The target is the sensor of ECF-type sigma factor from Chitinophagaceae, and its sequence, which may be one domain of the protein, is: MTEKFTLLLVLLININYICFAQPQQNSKRADSLQVEFLTKELDLTSEESDKLWPVYNNYKNEIRNIRKEDQSDQIVLDEKVLNIRKKYKDDFKAVLGSDERVNKLFVAEKNFMEMLRKELIKRNIKREGT
The starting binder is an antibody Fv, with HC and LC each numbered sequentially from its own first residue: VH: QVQLQESGPGLVAPSQSLSITCTVSGFSLTSYGVNWVRQPPGKGLEWLGMIYSDGDTDYNSALKSRLSISKDNSKSQVFLKMNSLHTDDTARYYCAREWRITMDYWGQGTTLTVSS VL: DIVLTQSPASLSASVGETVTITCRASGNLYFSLAWYQQKQGKSPQLLVYYTDRLADGVPSRFSGSGSGTQYSLKINSLQPDDFGSYYCQHADFWGITFGGGTKLEIK

Co-folded model of the target and the binder:
Amino acid sequence: MTEKFTLLLVLLININYICFAQPQQNSKRADSLQVEFLTKELDLTSEESDKLWPVYNNYKNEIRNIRKEDQSDQIVLDEKVLNIRKKYKDDFKAVLGSDERVNKLFVAEKNFMEMLRKELIKRNIKREGT
Amino acid sequence: QVQLQESGPGLVAPSQSLSITCTVSGFSLTSYGVNWVRQPPGKGLEWLGMIYSDGDTDYNSALKSRLSISKDNSKSQVFLKMNSLHTDDTARYYCAREWRITMDYWGQGTTLTVSS
Amino acid sequence: DIVLTQSPASLSASVGETVTITCRASGNLYFSLAWYQQKQGKSPQLLVYYTDRLADGVPSRFSGSGSGTQYSLKINSLQPDDFGSYYCQHADFWGITFGGGTKLEIK
């Protein structure tokens, strides 16, 4: 009973954990898979990809840095993440051309992180079922 | 021109170890990862593992306990080592450049025969 | 844990025909699929990445498509140079998997 609730809470909070606590192998592969996923979801051209990924990488690095800080207040953490997203919104729009495509980028990012969480849960269940 | 070339021992006895070298040119190992893939005679392709540009590795989970991949960036060489060989390891072994979760350039492959 | 099953395992077709090779996944793929061509005695060559994008130098008579568990490689107007084996491949968070292959023979 409490184990399921604890696992759910850990996974819901785990954006910090995924970005920094994951094995280096998983981070590198996840980054490549994220690039593929976002490219398909946004139907990016090669020119758009060349312009987007440096900006997106800077954005992700700032998110990782915020999550690396010792944050006991989840509302403060969420506010800092939102402020970084607001900071990069115009830069993403300059590449993607519309607010609609920028929103699609953030929705696709959320969907990718949900897929990653589901795969981590599957791997943990297999380890425990051994 | 992007090129990869494998070199290995050709014939090895069971229970021994394999060491294959992949020599690359036309790109830097600090910019691209490299995959290892094998193909038994008359059969399909099997991914063995890879080394990323930063030196981290991933392995096929079924073979992980017997595999080691490493590289020397300055010599443009990637190394595959496999322990505890058995006859089922007889195959053509390829190295291939990682690109967009695919393998865009492949070596010619080198044949390993495991026989007593 | 995903298994890729290609069909047919082999097929024969005439020059000028159109053929379709399928790759079926044992579960939904969240990421895209690649296709490789391997001519007799040669190394594999990348044909398609991201499910439907042609690699550089690949003729437009090749096309990839699919989603979920069902993926296809279509070859229009077969040429004598198209014979060989074809492999699908996907990657996920844990590794890379190839399909079992399809052998295409041209008469």
């Amino acid at each position: 009973m409490t184990e399921k609730f604890t696992l759910l809470l850990v996974l819901l909070i785990n954006i910090n954990y995924i970005c920094f606590a994951q094995p280096q192998q998983n981070s590198k592969r996840a980054d490549s898979l994220q690039v593929e996923f976002l490219t398909k979801e946004l139907d990016l051209t090669s020119e758009e990809s060349d312009k987007l990924w440096p900006v997106y990488n800077n954005y992700k690095n700032e998110i990782r840095n915020i999550r690396k800080e010792d944050q006991s207040d989840q509302i403060v953490l969420d506010e800092k993440v939102l402020n970084i997203r607001k900071k990069y919104k115009d830069d993403f729009k300059a590449v993607l051309g519309s607010d609609e495509r920028v929103n699609k980028l953030f929705v696709a990012e959320k969907n990718f992180m949900e897929m990653l969480r589901k795969e981590l849960i599957k791997r943990n269940i297999k380890r425990e079922g051994t | 021109q992007v090129q990869l070339q494998e070199s290995g021992p050709g014939l090895v006895a069971p229970s021994q170890s394999l060491s294959i070298t992949c020599t690359v040119s036309g790109f830097s190992l600090t910019s691209y990862g490299v995959n290892w893939v094998r193909q038994p005679p008359g059969k399909g392709l099997e991914w063995l593992g890879m080394i990323y540009s930063d030196g981290d590795t991933d392995y096929n989970s079924a073979l992980k306990s017997r595999l080691s991949i490493s590289k020397d960036n300055s010599k443009s060489q990637v190394f595959l080592k496999m322990n505890s060989l058995h006859t089922d390891d007889t195959a053509r072994y390829y190295c291939a450049r990682e690109w967009r979760i695919t393998m865009d350039y492949w070596g010619q492959g080198t044949t390993l025969t495991v026989s007593s | 844990d995903i298994v890729l099953t290609q069909s047919p395992a082999s097929l024969s077709a005439s020059v000028g025909e159109t053929v379709t090779i399928t790759c079926r996944a044992s579960g939904n793929l969240y990421f895209s699929l690649a296709w490789y061509q391997q001519k007799q005695g040669k190394s594999p060559q990348l044909l398609v990445y991201y499910t439907d994008r042609l690699a550089d130098g690949v003729p437009s008579r090749f096309s990839g498509s699919g989603s979920g568990t069902q993926y296809s490689l279509k070859i229009n107007s077969l040429q004598p140079d198209d014979f060989g084996s074809y492999y699908c491949q996907h990657a996920d968070f844990w590794g890379i998997t190839f399909g079992g292959g399809t052998k295409l023979e041209i008469k």
All structures and outcomes described here were computed by structure prediction, and none has been confirmed by experiment.

The first variant carried LC Y30I, in CDR-L1. In the parent sequence, here the starting Fv, LC Tyr30 packed against target Met115. Predicted binding was essentially unchanged, and the parent sequence was kept. The new Ile30 still covered Met115 and also reached Glu119. Met115 probably accepts either an aromatic or an aliphatic neighbor, since both offer it a nonpolar surface.

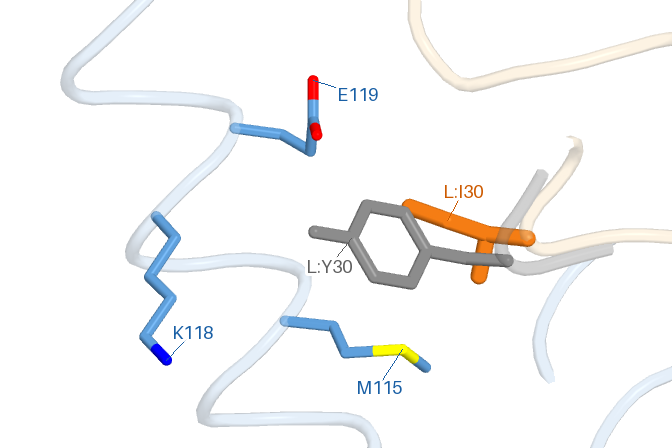
Close-up of LC Y30I with target residues Met115, Lys118 and Glu119; the old side chain is gray, the new one orange and the target's residues blue. The close-ups each come from a single predicted structure, whose polar contacts are dashed; the discussion ignores those that don't recur across predictions.

LC Y30V placed a smaller aliphatic side chain at the same position, where LC Tyr30 rested on target Met115. This edit too was predicted to be tolerated, with no meaningful difference from the parent sequence, which stayed in place. Val30 kept the contact with Met115 and added one with target Phe37. The likely reason is again that a nonpolar side chain of any of these sizes can cover the methionine.

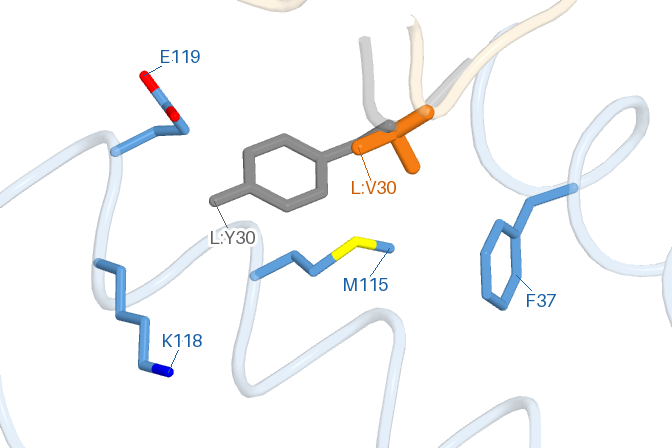
Close-up of LC Y30V with target residues Phe37, Met115, Lys118 and Glu119.

The next variant moved to CDR-H2 with HC D56Y. HC Asp56 lay near target Gln24, Gln25 and Lys28 but made only marginal contact with them. Computed binding neither rose nor fell appreciably, so the edit was not carried forward. Tyr56 did form new contacts: its side chain hydrogen-bonded to the backbone of Gln24 and Gln25 and packed on Gln25 and Lys28. Meanwhile, HC Tyr52 lost its packing on target Arg29, and HC Asp54 lost its packing on Lys28. The gains at position 56 may have been offset by these losses nearby.

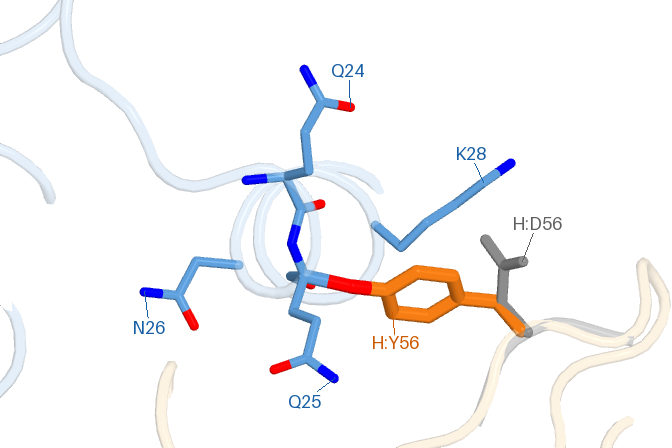
Close-up of HC D56Y with target residues Gln24, Gln25, Asn26 and Lys28, the old binder being laid onto the new pose.

HC I101L exchanged one branched aliphatic residue for another in CDR-H3. HC Ile101 packed on target Ser32, Leu33 and Glu36. The variant was expected to bind about as well as the parent sequence, which was retained. Leu101 touched the same three residues. The two side chains are close in size and equally nonpolar, which probably explains the small effect.

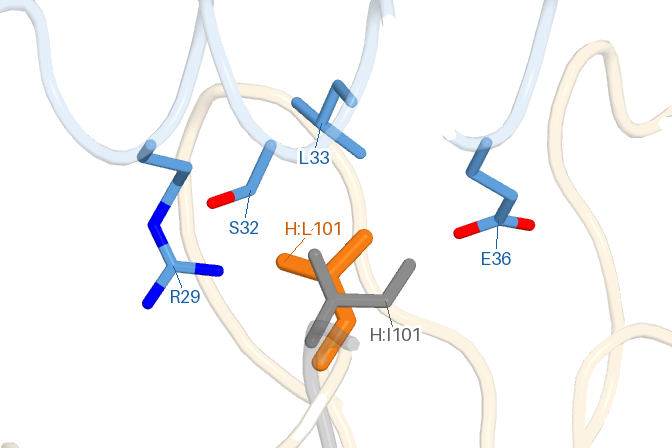
Close-up of HC I101L with target residues Arg29, Ser32, Leu33 and Glu36.

LC Y50R introduced a positive charge in CDR-L2. LC Tyr50 packed on target Glu36 and Thr39. With arginine there, predicted binding was stronger, and the edit was carried forward into a new parent sequence. Arg50 maintained the packing on both residues and added a salt bridge to Glu36. Pairing opposite charges at a site where tyrosine had offered only packing is the probable source of the gain.

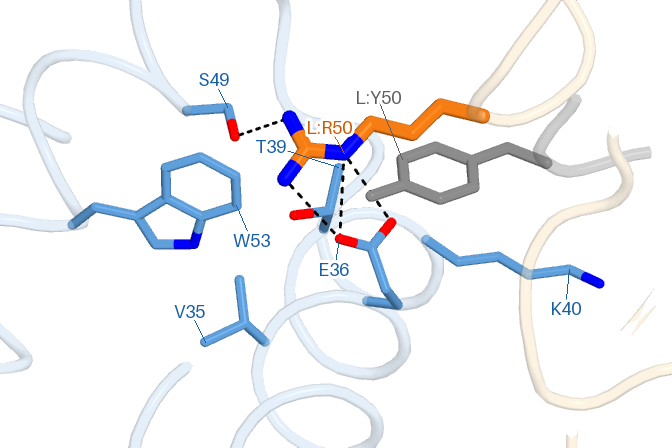
Close-up of LC Y50R with target residues Val35, Glu36, Thr39, Lys40, Ser49 and Trp53.

On this background, LC F31Y added a hydroxyl group to an aromatic residue of CDR-L1. LC Phe31 packed on target Leu33, Phe37, Phe112 and Met115. The edit was predicted to be tolerated, at a level indistinguishable from the parent sequence, and was not adopted. The binder settled in a somewhat different position, with Tyr31 packing on Phe37, Lys40 and Glu41 and hydrogen-bonding to Glu41. HC Asp56 and LC Asp52 gained salt bridges to target Lys28 and Lys40, respectively, and LC Arg50 packed on Lys40. Contacts from HC Tyr52 to Arg29, HC Ile101 to Leu33 and LC Phe93 to Phe112 disappeared. The new polar contacts may have compensated for the lost packing.

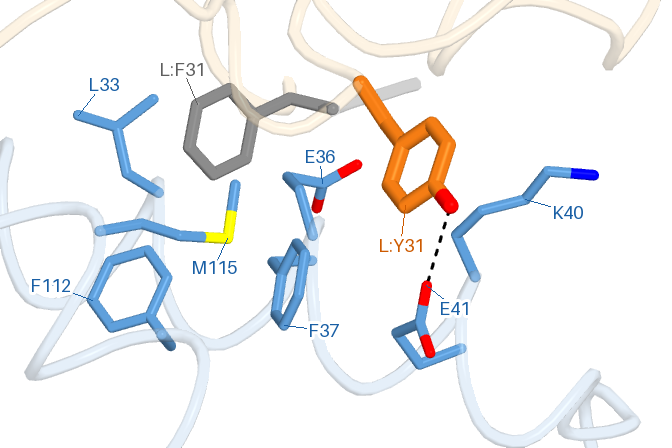
Close-up of LC F31Y with target residues Leu33, Glu36, Phe37, Lys40, Glu41, Phe112 and Met115.

LC F93Y made the same exchange in CDR-L3. LC Phe93 packed on target Leu33, Phe112, Met115, Leu116 and Glu119, a largely nonpolar surface. Here computed binding went down, and the parent sequence stood. Tyr93 kept only Leu116 from that set and touched Asn26, Ala30 and Leu120 instead, while HC Asp56 gained packing on Lys28. The added hydroxyl is polar, and this nonpolar surface probably does not accommodate it well.

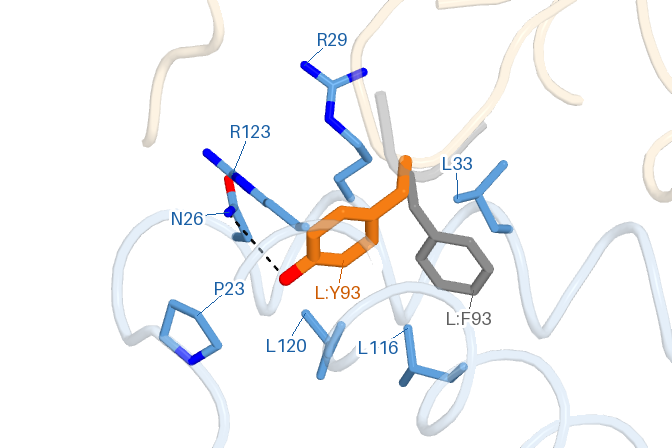
Close-up of LC F93Y with target residues Pro23, Asn26, Arg29, Leu33, Leu116, Leu120 and Arg123.

LC S32T, in CDR-L1, added a methyl group to a small polar side chain. In this parent sequence LC Ser32 made only slight contact with target Glu36 and Lys40. Predicted binding was effectively level, and serine was retained. Thr32 grazed Leu33, and the binder again shifted its position. HC Asp56 formed a salt bridge to Lys28, HC Arg100 formed one to Glu36, and LC Phe31 packed on Lys40. In exchange, HC Tyr52 lost both its hydrogen bond to Arg29 and its packing there, and LC Phe31 came away from Leu33. With contacts both won and lost, no single cause for the flat result stands out.

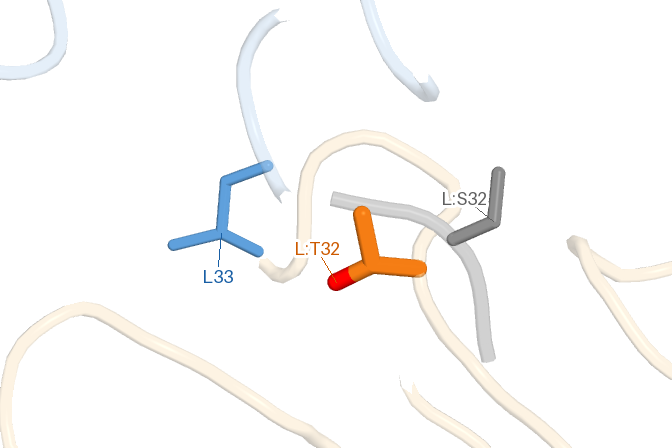
Close-up of LC S32T with target residue Leu33, the old binder being laid onto the new pose.

HC Y52W enlarged an aromatic residue in CDR-H2. HC Tyr52 packed on target Lys28 and Arg29 and hydrogen-bonded to Arg29. The variant was expected to be a stronger binder, and Trp52 joined LC Arg50 in the parent sequence. Trp52 still packed on Lys28 and Arg29 and extended to Ser32, though the hydrogen bond to Arg29 was gone. The larger aromatic surface probably outweighed that loss.

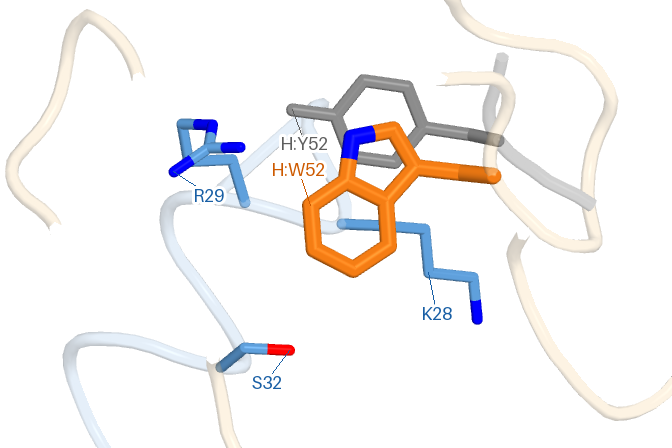
Close-up of HC Y52W with target residues Lys28, Arg29 and Ser32.

LC F31M replaced the CDR-L1 aromatic with a flexible nonpolar side chain. LC Phe31 now packed on target Leu33, Phe37 and Phe112. No clear change in binding was predicted, and phenylalanine remained in the parent sequence. Met31 packed on Leu33, Glu36 and Phe37 but no longer on Phe112. Its nonpolar character probably preserved enough of the original packing.

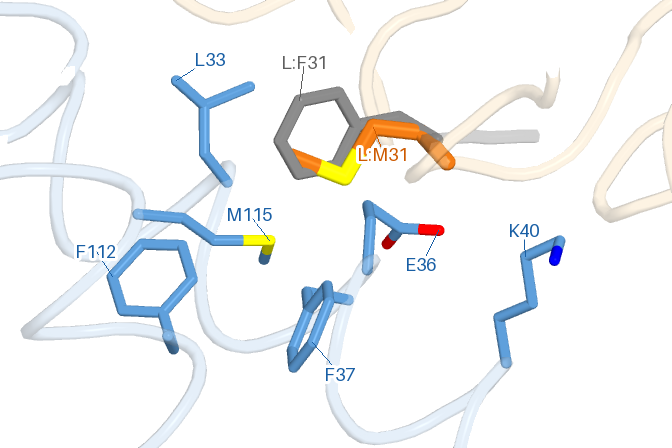
Close-up of LC F31M with target residues Leu33, Glu36, Phe37, Lys40, Phe112 and Met115.

LC D52S removed a negative charge from CDR-L2. LC Asp52 had no steady contact with the target in the parent sequence. The edit was nonetheless predicted to be advantageous, and Ser52 was carried forward together with LC Arg50 and HC Trp52. Ser52 had no steady target contact either. The contacts therefore do not explain the improvement, and its cause remains open.

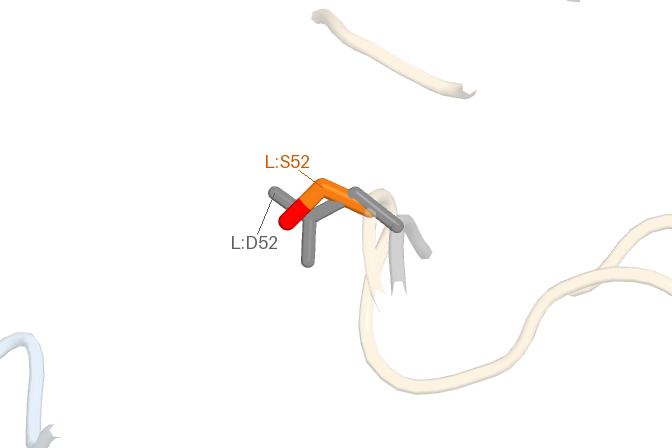
Close-up of LC D52S, with no target residue close enough to be drawn.

LC F93R put a long, charged side chain in CDR-L3. As before, LC Phe93 packed on target Leu33, Phe112, Met115, Leu116 and Glu119. Predicted binding was much weaker, and the parent sequence was left as it was. Arg93 made only loose contact with Arg29, Leu33, Leu116 and Leu120. LC Phe31 gained packing on Met115, and HC Lys64 no longer sat close to the like-charged Arg123. LC Trp94, however, lost its packing on Arg29 and its hydrogen bond to Glu119. A positive charge is probably a poor substitute for an aromatic ring against this nonpolar surface.

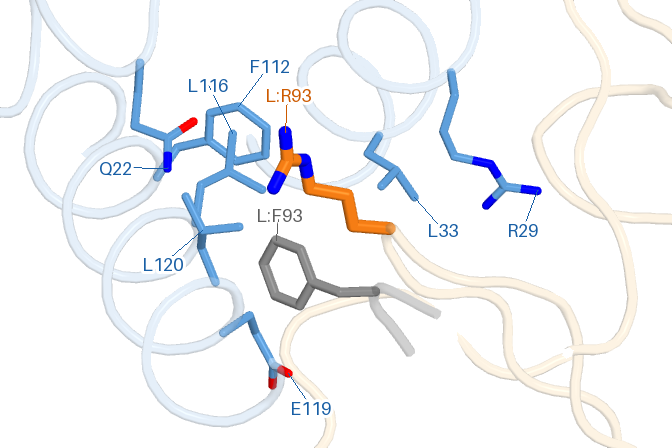
Close-up of LC F93R with target residues Gln22, Arg29, Leu33, Phe112, Leu116, Glu119, Leu120 and Arg123.

HC S53G removed a side chain from CDR-H2, next to HC Trp52. HC Ser53 touched target Lys28 only lightly. The edit was predicted to be damaging, and serine was kept. Gly53 had no steady target contact, and LC Trp94 lost its packing on Arg29. Glycine also makes a loop more flexible, which may have contributed, since the lost contact at position 53 was itself minor.

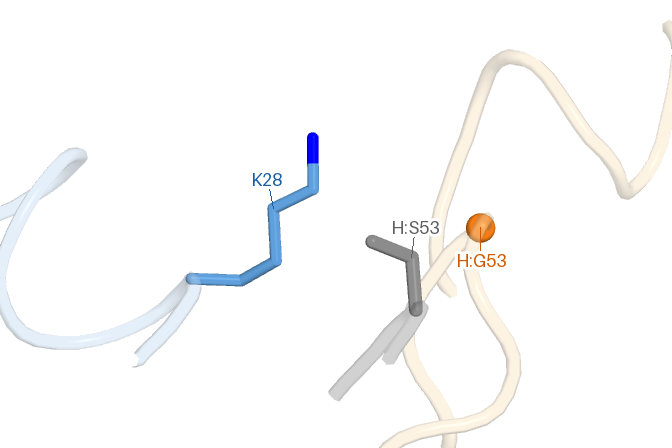
Close-up of HC S53G with target residue Lys28.

HC D56E lengthened an acidic side chain in CDR-H2 without altering its charge. By this stage HC Asp56 formed a salt bridge to target Arg29. The model put the variant on a par with the parent sequence, and aspartate was retained. Glu56 formed the same salt bridge, so the preserved negative charge probably accounts for the similar result.

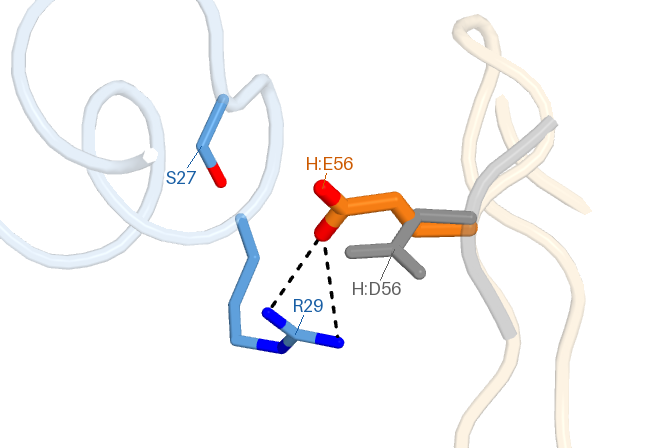
Close-up of HC D56E with target residues Ser27 and Arg29.

LC F31Q placed a polar, uncharged side chain in CDR-L1. LC Phe31 packed on target Leu33, Glu36, Phe37 and Phe112. Computed binding dropped sharply, and phenylalanine stayed. The model could not place this complex reliably, so no new contacts can be read from it. Glutamine probably cannot replace the nonpolar packing that phenylalanine supplies.

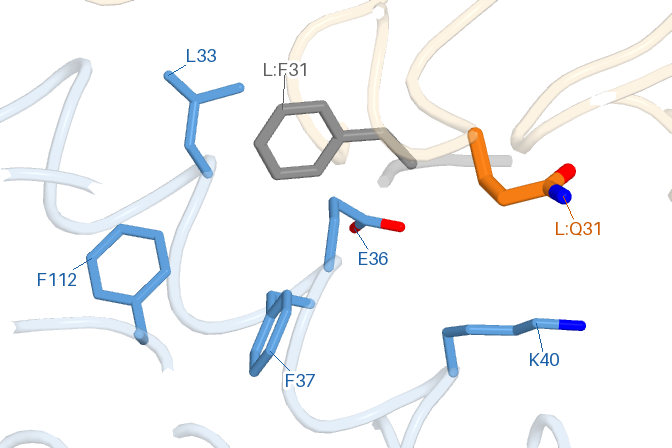
Close-up of LC F31Q with target residues Leu33, Glu36, Phe37, Lys40 and Phe112.

The best design overall was therefore the parent sequence carrying LC Y50R, HC Y52W and LC D52S, which was predicted to bind far more strongly than the starting Fv: VH: QVQLQESGPGLVAPSQSLSITCTVSGFSLTSYGVNWVRQPPGKGLEWLGMIWSDGDTDYNSALKSRLSISKDNSKSQVFLKMNSLHTDDTARYYCAREWRITMDYWGQGTTLTVSS VL: DIVLTQSPASLSASVGETVTITCRASGNLYFSLAWYQQKQGKSPQLLVYRTSRLADGVPSRFSGSGSGTQYSLKINSLQPDDFGSYYCQHADFWGITFGGGTKLEIK

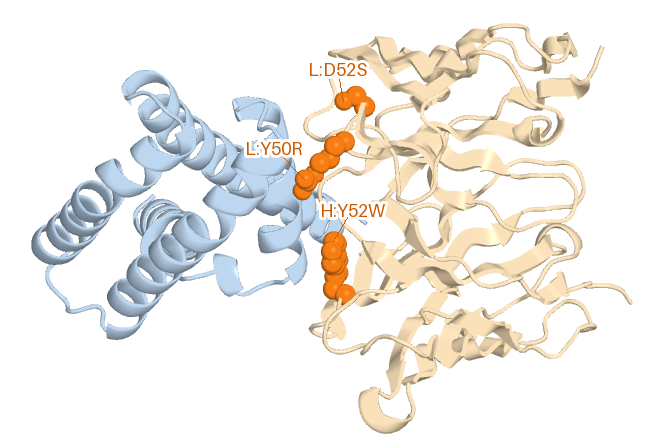
The whole final complex, with the target in pale blue, the binder in pale orange and the side chains that differ from the start as orange spheres.

Taken together, the predictions favor a binder that combines a nonpolar center with well-placed charges. LC Phe93 is central, packing on target Leu33, Phe112, Met115, Leu116 and Glu119. It appears to need a purely nonpolar aromatic, as tyrosine was predicted to be worse and arginine much worse. LC position 31 is more permissive: tyrosine and methionine were tolerated, but glutamine was not. LC position 30, over Met115, accepted tyrosine, isoleucine or valine, and HC position 101 accepted isoleucine or leucine.

Around this center, charge matters. LC position 50 favors arginine, which pairs with Glu36. The basic residues Lys28, Arg29 and Arg123 face HC Asp54, Asp56 and Asp58. Of these three only position 56 was varied, and it tolerated both glutamate and tyrosine, so its charge does not appear essential. HC position 52 favors a large aromatic, with tryptophan predicted to be better than tyrosine. At HC position 53, serine is preferred to glycine. Serine is also preferred to aspartate at LC position 52, for reasons the contacts do not reveal.

LC Trp94, which packs on Arg29, Glu119, Leu120 and Arg123, and LC Arg53, which hydrogen-bonds to the backbone of Leu44, also appear to contribute, although neither was varied. The main things to avoid are polar or charged groups at LC position 93 and the loss of nonpolar character at LC position 31. HC Lys64, close to the like-charged Arg123, is a possible weak point that was not tested.